# Varying an antibody Fv against a DUF2442 domain-containing protein

The target is a bacterial DUF2442 domain-containing protein.

Target sequence: MLLDVVKVTPSEHRWLVLDFENGEKRCFDMRPLLDQKPWDRIKSATLFERVFIENGTVAWPGNIDIAPETLYDLSVPVPS

Starting Fv, with VH and VL each numbered sequentially: VH: QVQLVQSGAEVKKPGASVKVSCKASGYTFTSDLIHWVRQAPGQGLEWMGYITPYTDETKYNEKFKGKATMTSDTSASTAYMELSSLRSDDTAVYYCARYIYDDDEYTSYWGQGTTVTVSS VL: DIVMTQSPSTLSASVGDRVTITCKASQSVIIFRAWYQQKPGKAPKLLISDASNLQSGVPSRFSGSGSGTEFTLTISSLQPDDFATYFCQQDFLIPYTFGQGTKLEIK

All structures and binding outcomes here are computed predictions, and none comes from an assay.

## VL isoleucine 30 to asparagine

The thing to know about VL isoleucine 30 to asparagine is that it weakens the predicted interaction. This CDR-L1 change trades a hydrocarbon for a polar amide. Neither version docks reliably, so contacts cannot explain the result. The starting design remains the baseline, the design each candidate must beat.

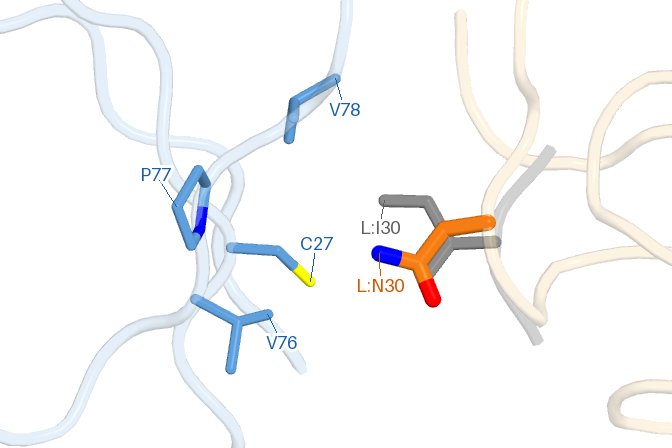
VL isoleucine 30 to asparagine, with the old side chain gray, the new one orange, and target Cys27, Val76, Pro77 and Val78 blue. In every panel, a dashed line is a polar contact in that particular model; the description keeps to bonds found in a majority of the models.

## VH serine 31 to glycine

What happens to predicted binding with VH serine 31 to glycine is that it goes down. Glycine removes a hydroxyl and may loosen CDR-H1, but with both poses uncertain, that is only a guess. The baseline keeps serine.

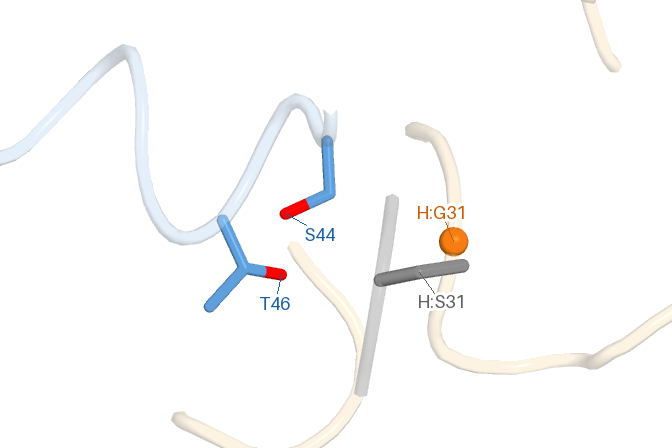
VH serine 31 to glycine, with target Ser44 and Thr46.

## VH proline 53 to alanine and tyrosine 101 to arginine

Consider VH proline 53 to alanine with VH tyrosine 101 to arginine, a pair that worsens modelled binding. CDR-H2 loses a rigid residue, and CDR-H3 swaps an aromatic ring for a positive charge. There is still no trustworthy pose, and neither change can be blamed alone. Both are dropped.

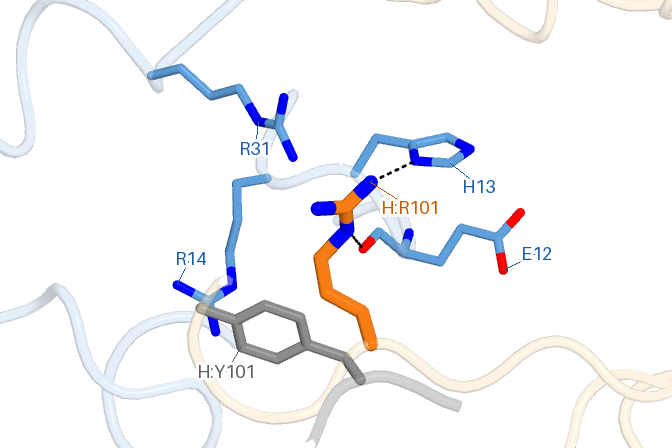
VH tyrosine 101 to arginine, with the old binder laid onto the new pose beside target Glu12, His13, Arg14 and Arg31.

## VH tyrosine 54 to leucine

For VH tyrosine 54 to leucine against this target, the prediction is favorable. The baseline has no dependable placement, whereas this candidate settles with its CDR-H2 leucine against target Thr46 and Leu47. A smaller aliphatic side chain plausibly fits their nonpolar surfaces better than a phenol ring. This candidate becomes the baseline.

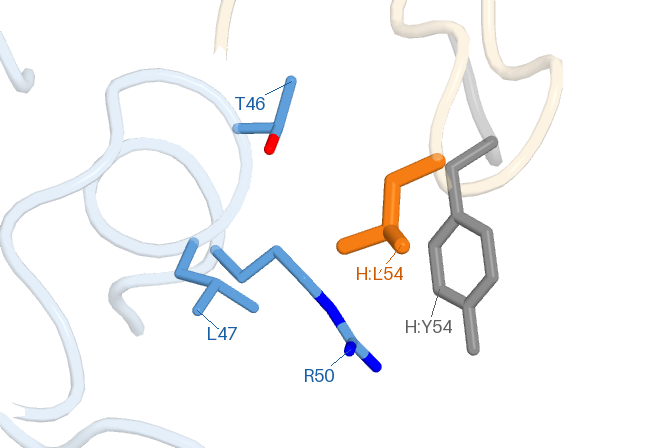
VH tyrosine 54 to leucine, with target Thr46, Leu47 and Arg50.

## VH threonine 52 to asparagine

Bottom line on VH threonine 52 to asparagine: greatly improved predicted binding. In CDR-H2, threonine rests on target Thr46 and hydrogen-bonds to target Glu49. Asparagine keeps the packing and bonds instead to the backbone of Thr46, which its longer amide may reach more easily.

Elsewhere, VH Thr55 now meets target Arg50 and VL Ile30 meets target Pro79, suggesting that the whole Fv sits better. The change is carried forward.

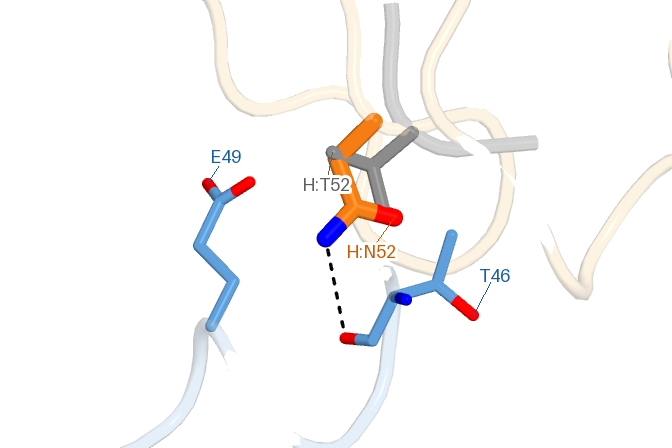
VH threonine 52 to asparagine, with target Thr46 and Glu49.

## VH tyrosine 101 to aspartate

Basically, VH tyrosine 101 to aspartate pushes predicted binding downward. The CDR-H3 tyrosine lies against target Arg14 and Arg31, while aspartate only grazes them. Opposite charges attract, but a broad ring seems to serve these arginines better than a short acid. VL Ile30 also loses target Pro79, although VH Glu57 escapes the like charge of target Glu49. Tyrosine stays.

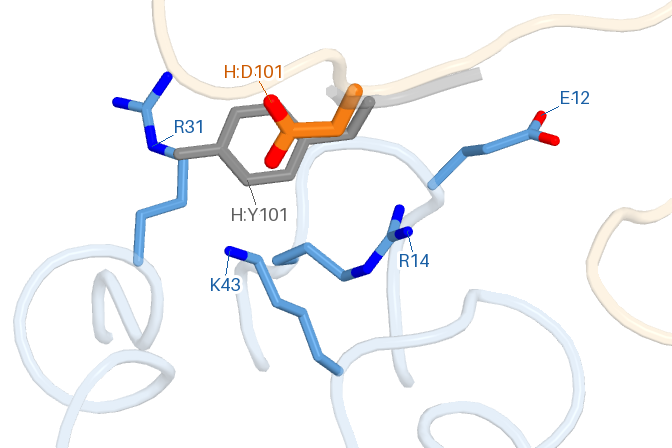
VH tyrosine 101 to aspartate, with target Glu12, Arg14, Arg31 and Lys43.

## VH asparagine 52 to tyrosine

The thing to know about VH asparagine 52 to tyrosine is that it sharply weakens the modelled interaction. Asparagine fits against target Thr46 and bonds to its backbone, but with tyrosine the Fv has no reliable pose. The ring is probably too bulky for a site that accepts threonine and asparagine. The baseline stands.

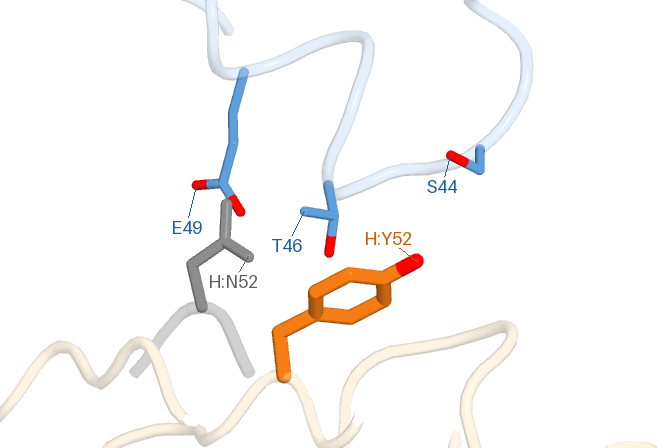
VH asparagine 52 to tyrosine, with target Ser44, Thr46 and Glu49.

## VH tyrosine 99 to histidine

With VH tyrosine 99 to histidine, predicted binding more or less stays put. This CDR-H3 position goes from brushing target Glu12 to packing against it. VL Ile30 shifts from target Pro79 to Val78, and VL Ile31 gains target Trp15, but VL Phe92 loses target Cys27. These shifts may cancel out, and the baseline keeps tyrosine.

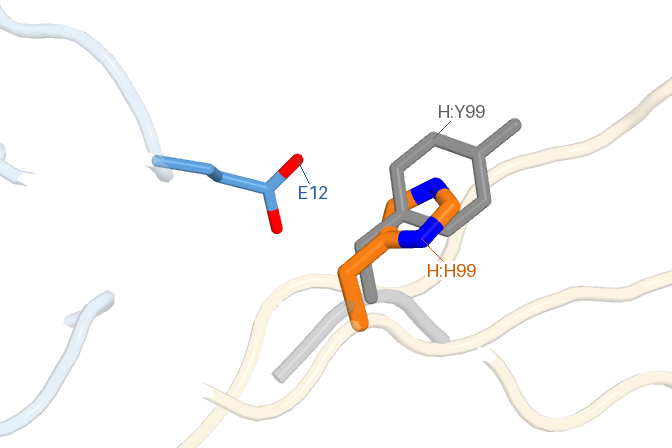
VH tyrosine 99 to histidine, with target Glu12.

## VH isoleucine 100 to valine and VL arginine 33 to valine

Consider VH isoleucine 100 to valine with VL arginine 33 to valine, which together improve computed binding. Neither position, in CDR-H3 and CDR-L1 respectively, holds a consistent target contact before or after. The effect is presumably indirect, perhaps through loop shape, and cannot be assigned to either change.

VL Tyr96 gains a hydrogen bond to target Glu12 as VH His35 stops packing there, and VL Ile30 trades target Pro79 for Trp15. Both valines join the baseline.

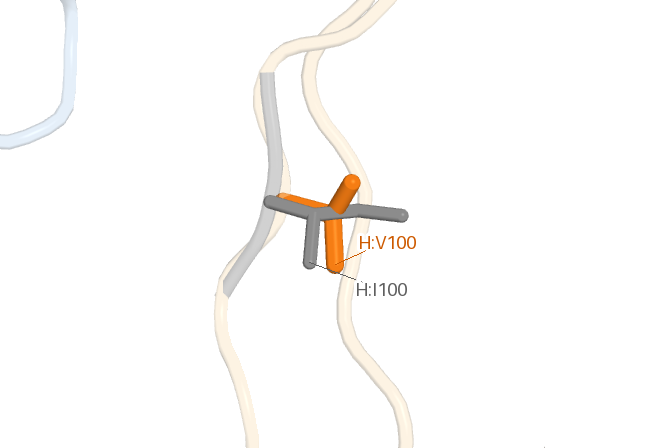
VH isoleucine 100 to valine, with no target residue close enough to draw.

## VL aspartate 91 to glycine and tyrosine 96 to tryptophan

For VL aspartate 91 to glycine with VL tyrosine 96 to tryptophan, the prediction is strongly unfavorable. In CDR-L3, aspartate holds target His13 through packing and hydrogen bonds, whereas glycine merely skims target Ser11. Tyrosine bonds to target Glu12, but tryptophan, lacking the hydroxyl, finds no lasting contact.

VH Asp104 also approaches the like-charged target Asp35. The lost polar contacts probably matter, though the two changes cannot be separated. Neither is kept.

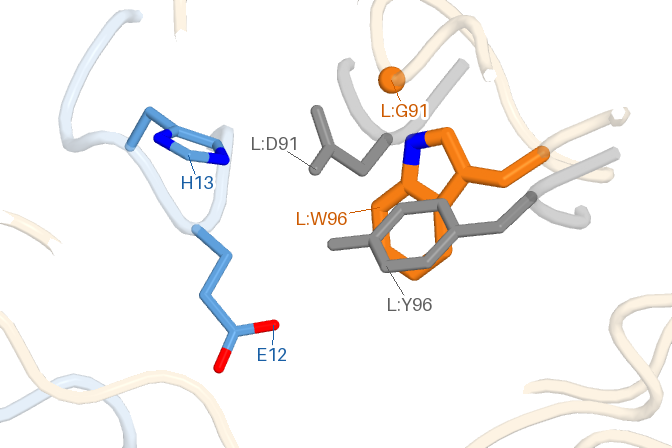
VL aspartate 91 to glycine and tyrosine 96 to tryptophan, with target Glu12 and His13.

## VH tyrosine 101 to phenylalanine

Bottom line on VH tyrosine 101 to phenylalanine: predicted binding essentially unaffected. Both rings lie against target Arg14 and Arg31. Read alongside the aspartate candidate, this suggests that the ring does the work and the hydroxyl is dispensable. The baseline retains tyrosine.

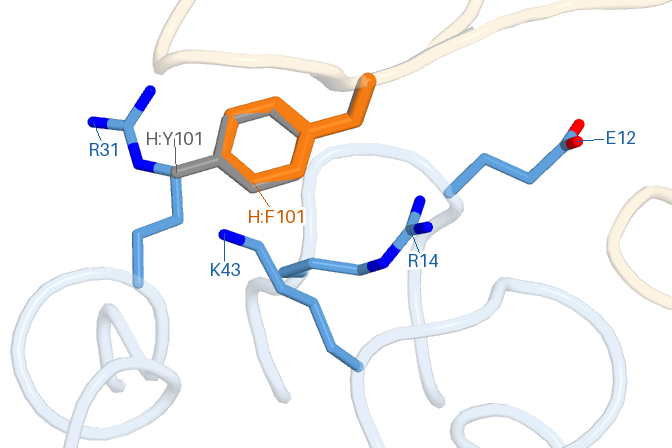
VH tyrosine 101 to phenylalanine, with target Glu12, Arg14, Arg31 and Lys43.

## VH tyrosine 50 to glycine

Basically, VH tyrosine 50 to glycine pushes predicted binding neither up nor down. The CDR-H2 tyrosine packs against target Glu49 and hydrogen-bonds to it, and glycine does neither. VH Leu33 picks up contact with that glutamate, which may compensate, but VL Asp50 also loses its bond to target His13. The contacts do not fully explain this tolerance. The baseline is unchanged.

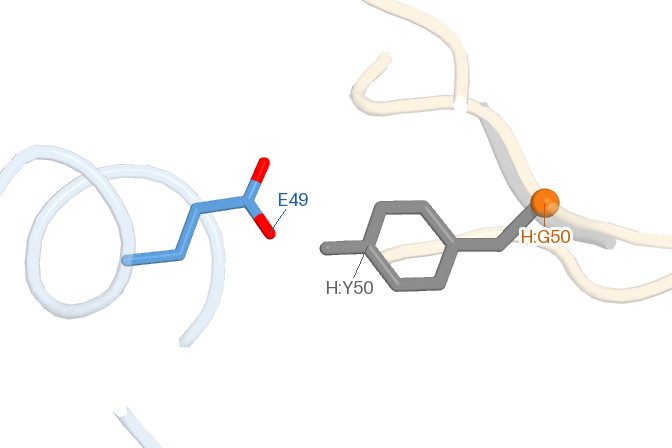
VH tyrosine 50 to glycine, with target Glu49.

## VH leucine 33 to histidine

The thing to know about VH leucine 33 to histidine is that it weakens the computed interaction. In CDR-H1, leucine touches target Glu12 and Thr46. Histidine hydrogen-bonds to target Glu12 and Glu49, and packs against both and against Ala45.

However, VL Tyr96 loses its bond to target Glu12, and VH Asn52 its packing against target Glu49. Histidine may simply compete for partners that are already engaged, while costing more to bury. Leucine stays.

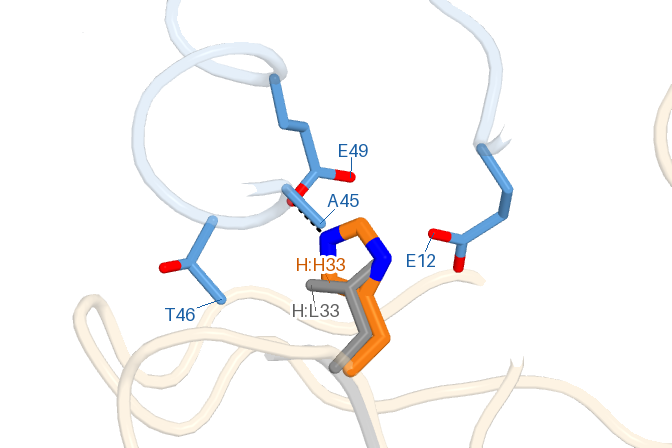
VH leucine 33 to histidine, with target Glu12, Ala45, Thr46 and Glu49.

## VH serine 31 to leucine and tyrosine 50 to arginine

What happens to predicted binding with VH serine 31 to leucine and VH tyrosine 50 to arginine is that it stays about level. Leucine preserves serine's backbone hydrogen bonds to target Ala45 and Thr46 and adds contact with target Ser44. Arginine replaces tyrosine's hydrogen bond and packing at target Glu49 with a salt bridge.

Meanwhile, VL Asp91 and Phe92 lose packing against target His13 and Cys27 respectively, possibly offsetting the gains. Neither change is carried forward.

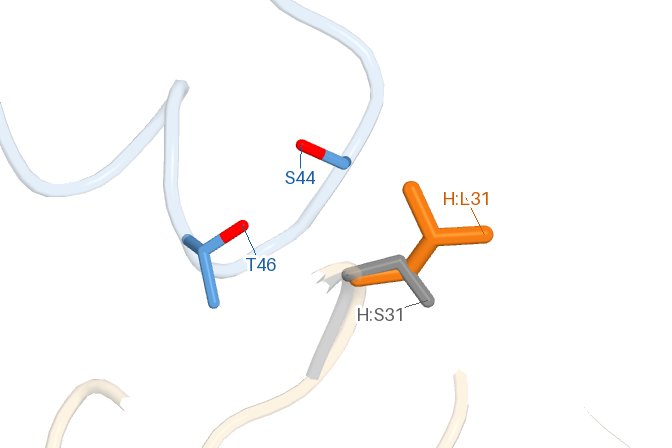
VH serine 31 to leucine, with target Ser44 and Thr46.

## VL phenylalanine 32 to leucine

Consider VL phenylalanine 32 to leucine, which makes modelled binding much worse. Both side chains reach target His13 and Trp15 from CDR-L1, so the partners alone do not explain the drop. A flat ring may fit those aromatic residues better and help orient the Fv. Consistent with a shifted fit, VH Leu33 and VL Tyr96 lose contacts with target Glu12, and VH Asp104 nears target Asp35. The baseline keeps phenylalanine.

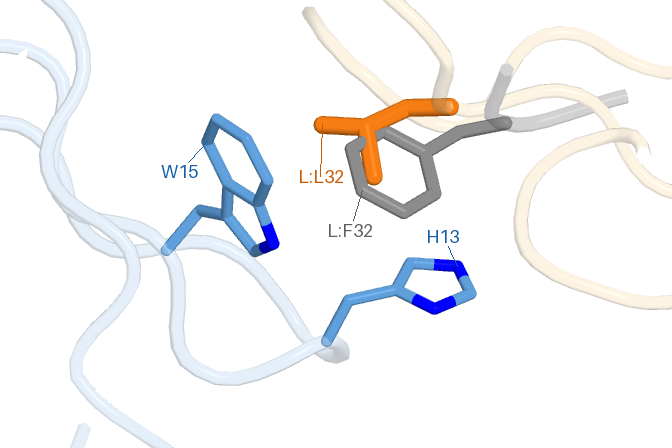
VL phenylalanine 32 to leucine, with target His13 and Trp15.

## VH threonine 55 to serine

For VH threonine 55 to serine against this target, the prediction is no clear effect. The CDR-H2 threonine leans on target Arg50, while serine, lacking the methyl group, makes no persistent contact. That packing apparently contributes little. The baseline stands.

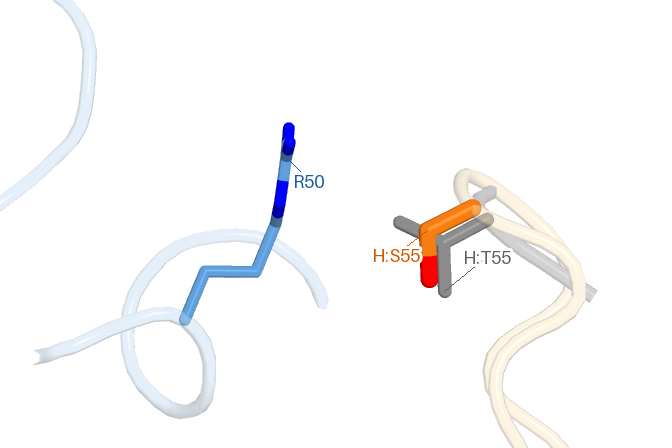
VH threonine 55 to serine, with target Arg50.

## The resulting design

The best design carries VH threonine 52 to asparagine, VH tyrosine 54 to leucine, VH isoleucine 100 to valine and VL arginine 33 to valine. It is predicted to bind far better than the start, with a confidently modelled interface.

Final sequence: VH: QVQLVQSGAEVKKPGASVKVSCKASGYTFTSDLIHWVRQAPGQGLEWMGYINPLTDETKYNEKFKGKATMTSDTSASTAYMELSSLRSDDTAVYYCARYVYDDDEYTSYWGQGTTVTVSS VL: DIVMTQSPSTLSASVGDRVTITCKASQSVIIFVAWYQQKPGKAPKLLISDASNLQSGVPSRFSGSGSGTEFTLTISSLQPDDFATYFCQQDFLIPYTFGQGTKLEIK

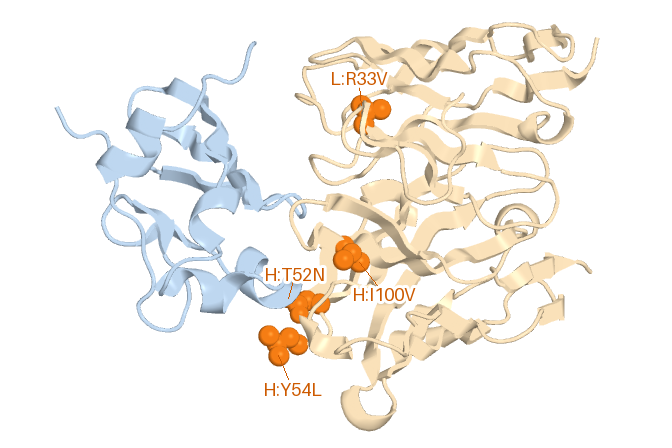
The whole final complex, with the target pale blue, the binder pale orange and the side chains that differ from the start as orange spheres.

## What this target wants from a binder

Around target Thr46 and Leu47, the predictions favor a compact amide at VH 52 and an aliphatic side chain at VH 54, over tyrosine at either. In the final model, VH Asn52 also bonds to target Glu49, and the backbones of VH Thr30 and Ser31 help hold target Thr46.

They favor aromatic rings at VH 101, against target Arg14 and Arg31, and at VL 32, against target His13 and Trp15. Target Glu12 and His13 appear best served by hydrogen bonds from VL Tyr96 and Asp91, with nonpolar VH Leu33 alongside. The valines at VH 100 and VL 33 are favored as a pair, while VH 50, 55 and 99 tolerate the substitutions tried.

The predictions disfavor a short acid at VH 101, leucine at VL 32, histidine at VH 33, and glycine with tryptophan at VL 91 and 96. They also suggest avoiding changes that break the bond from VL Tyr96 to target Glu12 or bring VH Asp104 near target Asp35, since both shifts accompany poorer computed binding.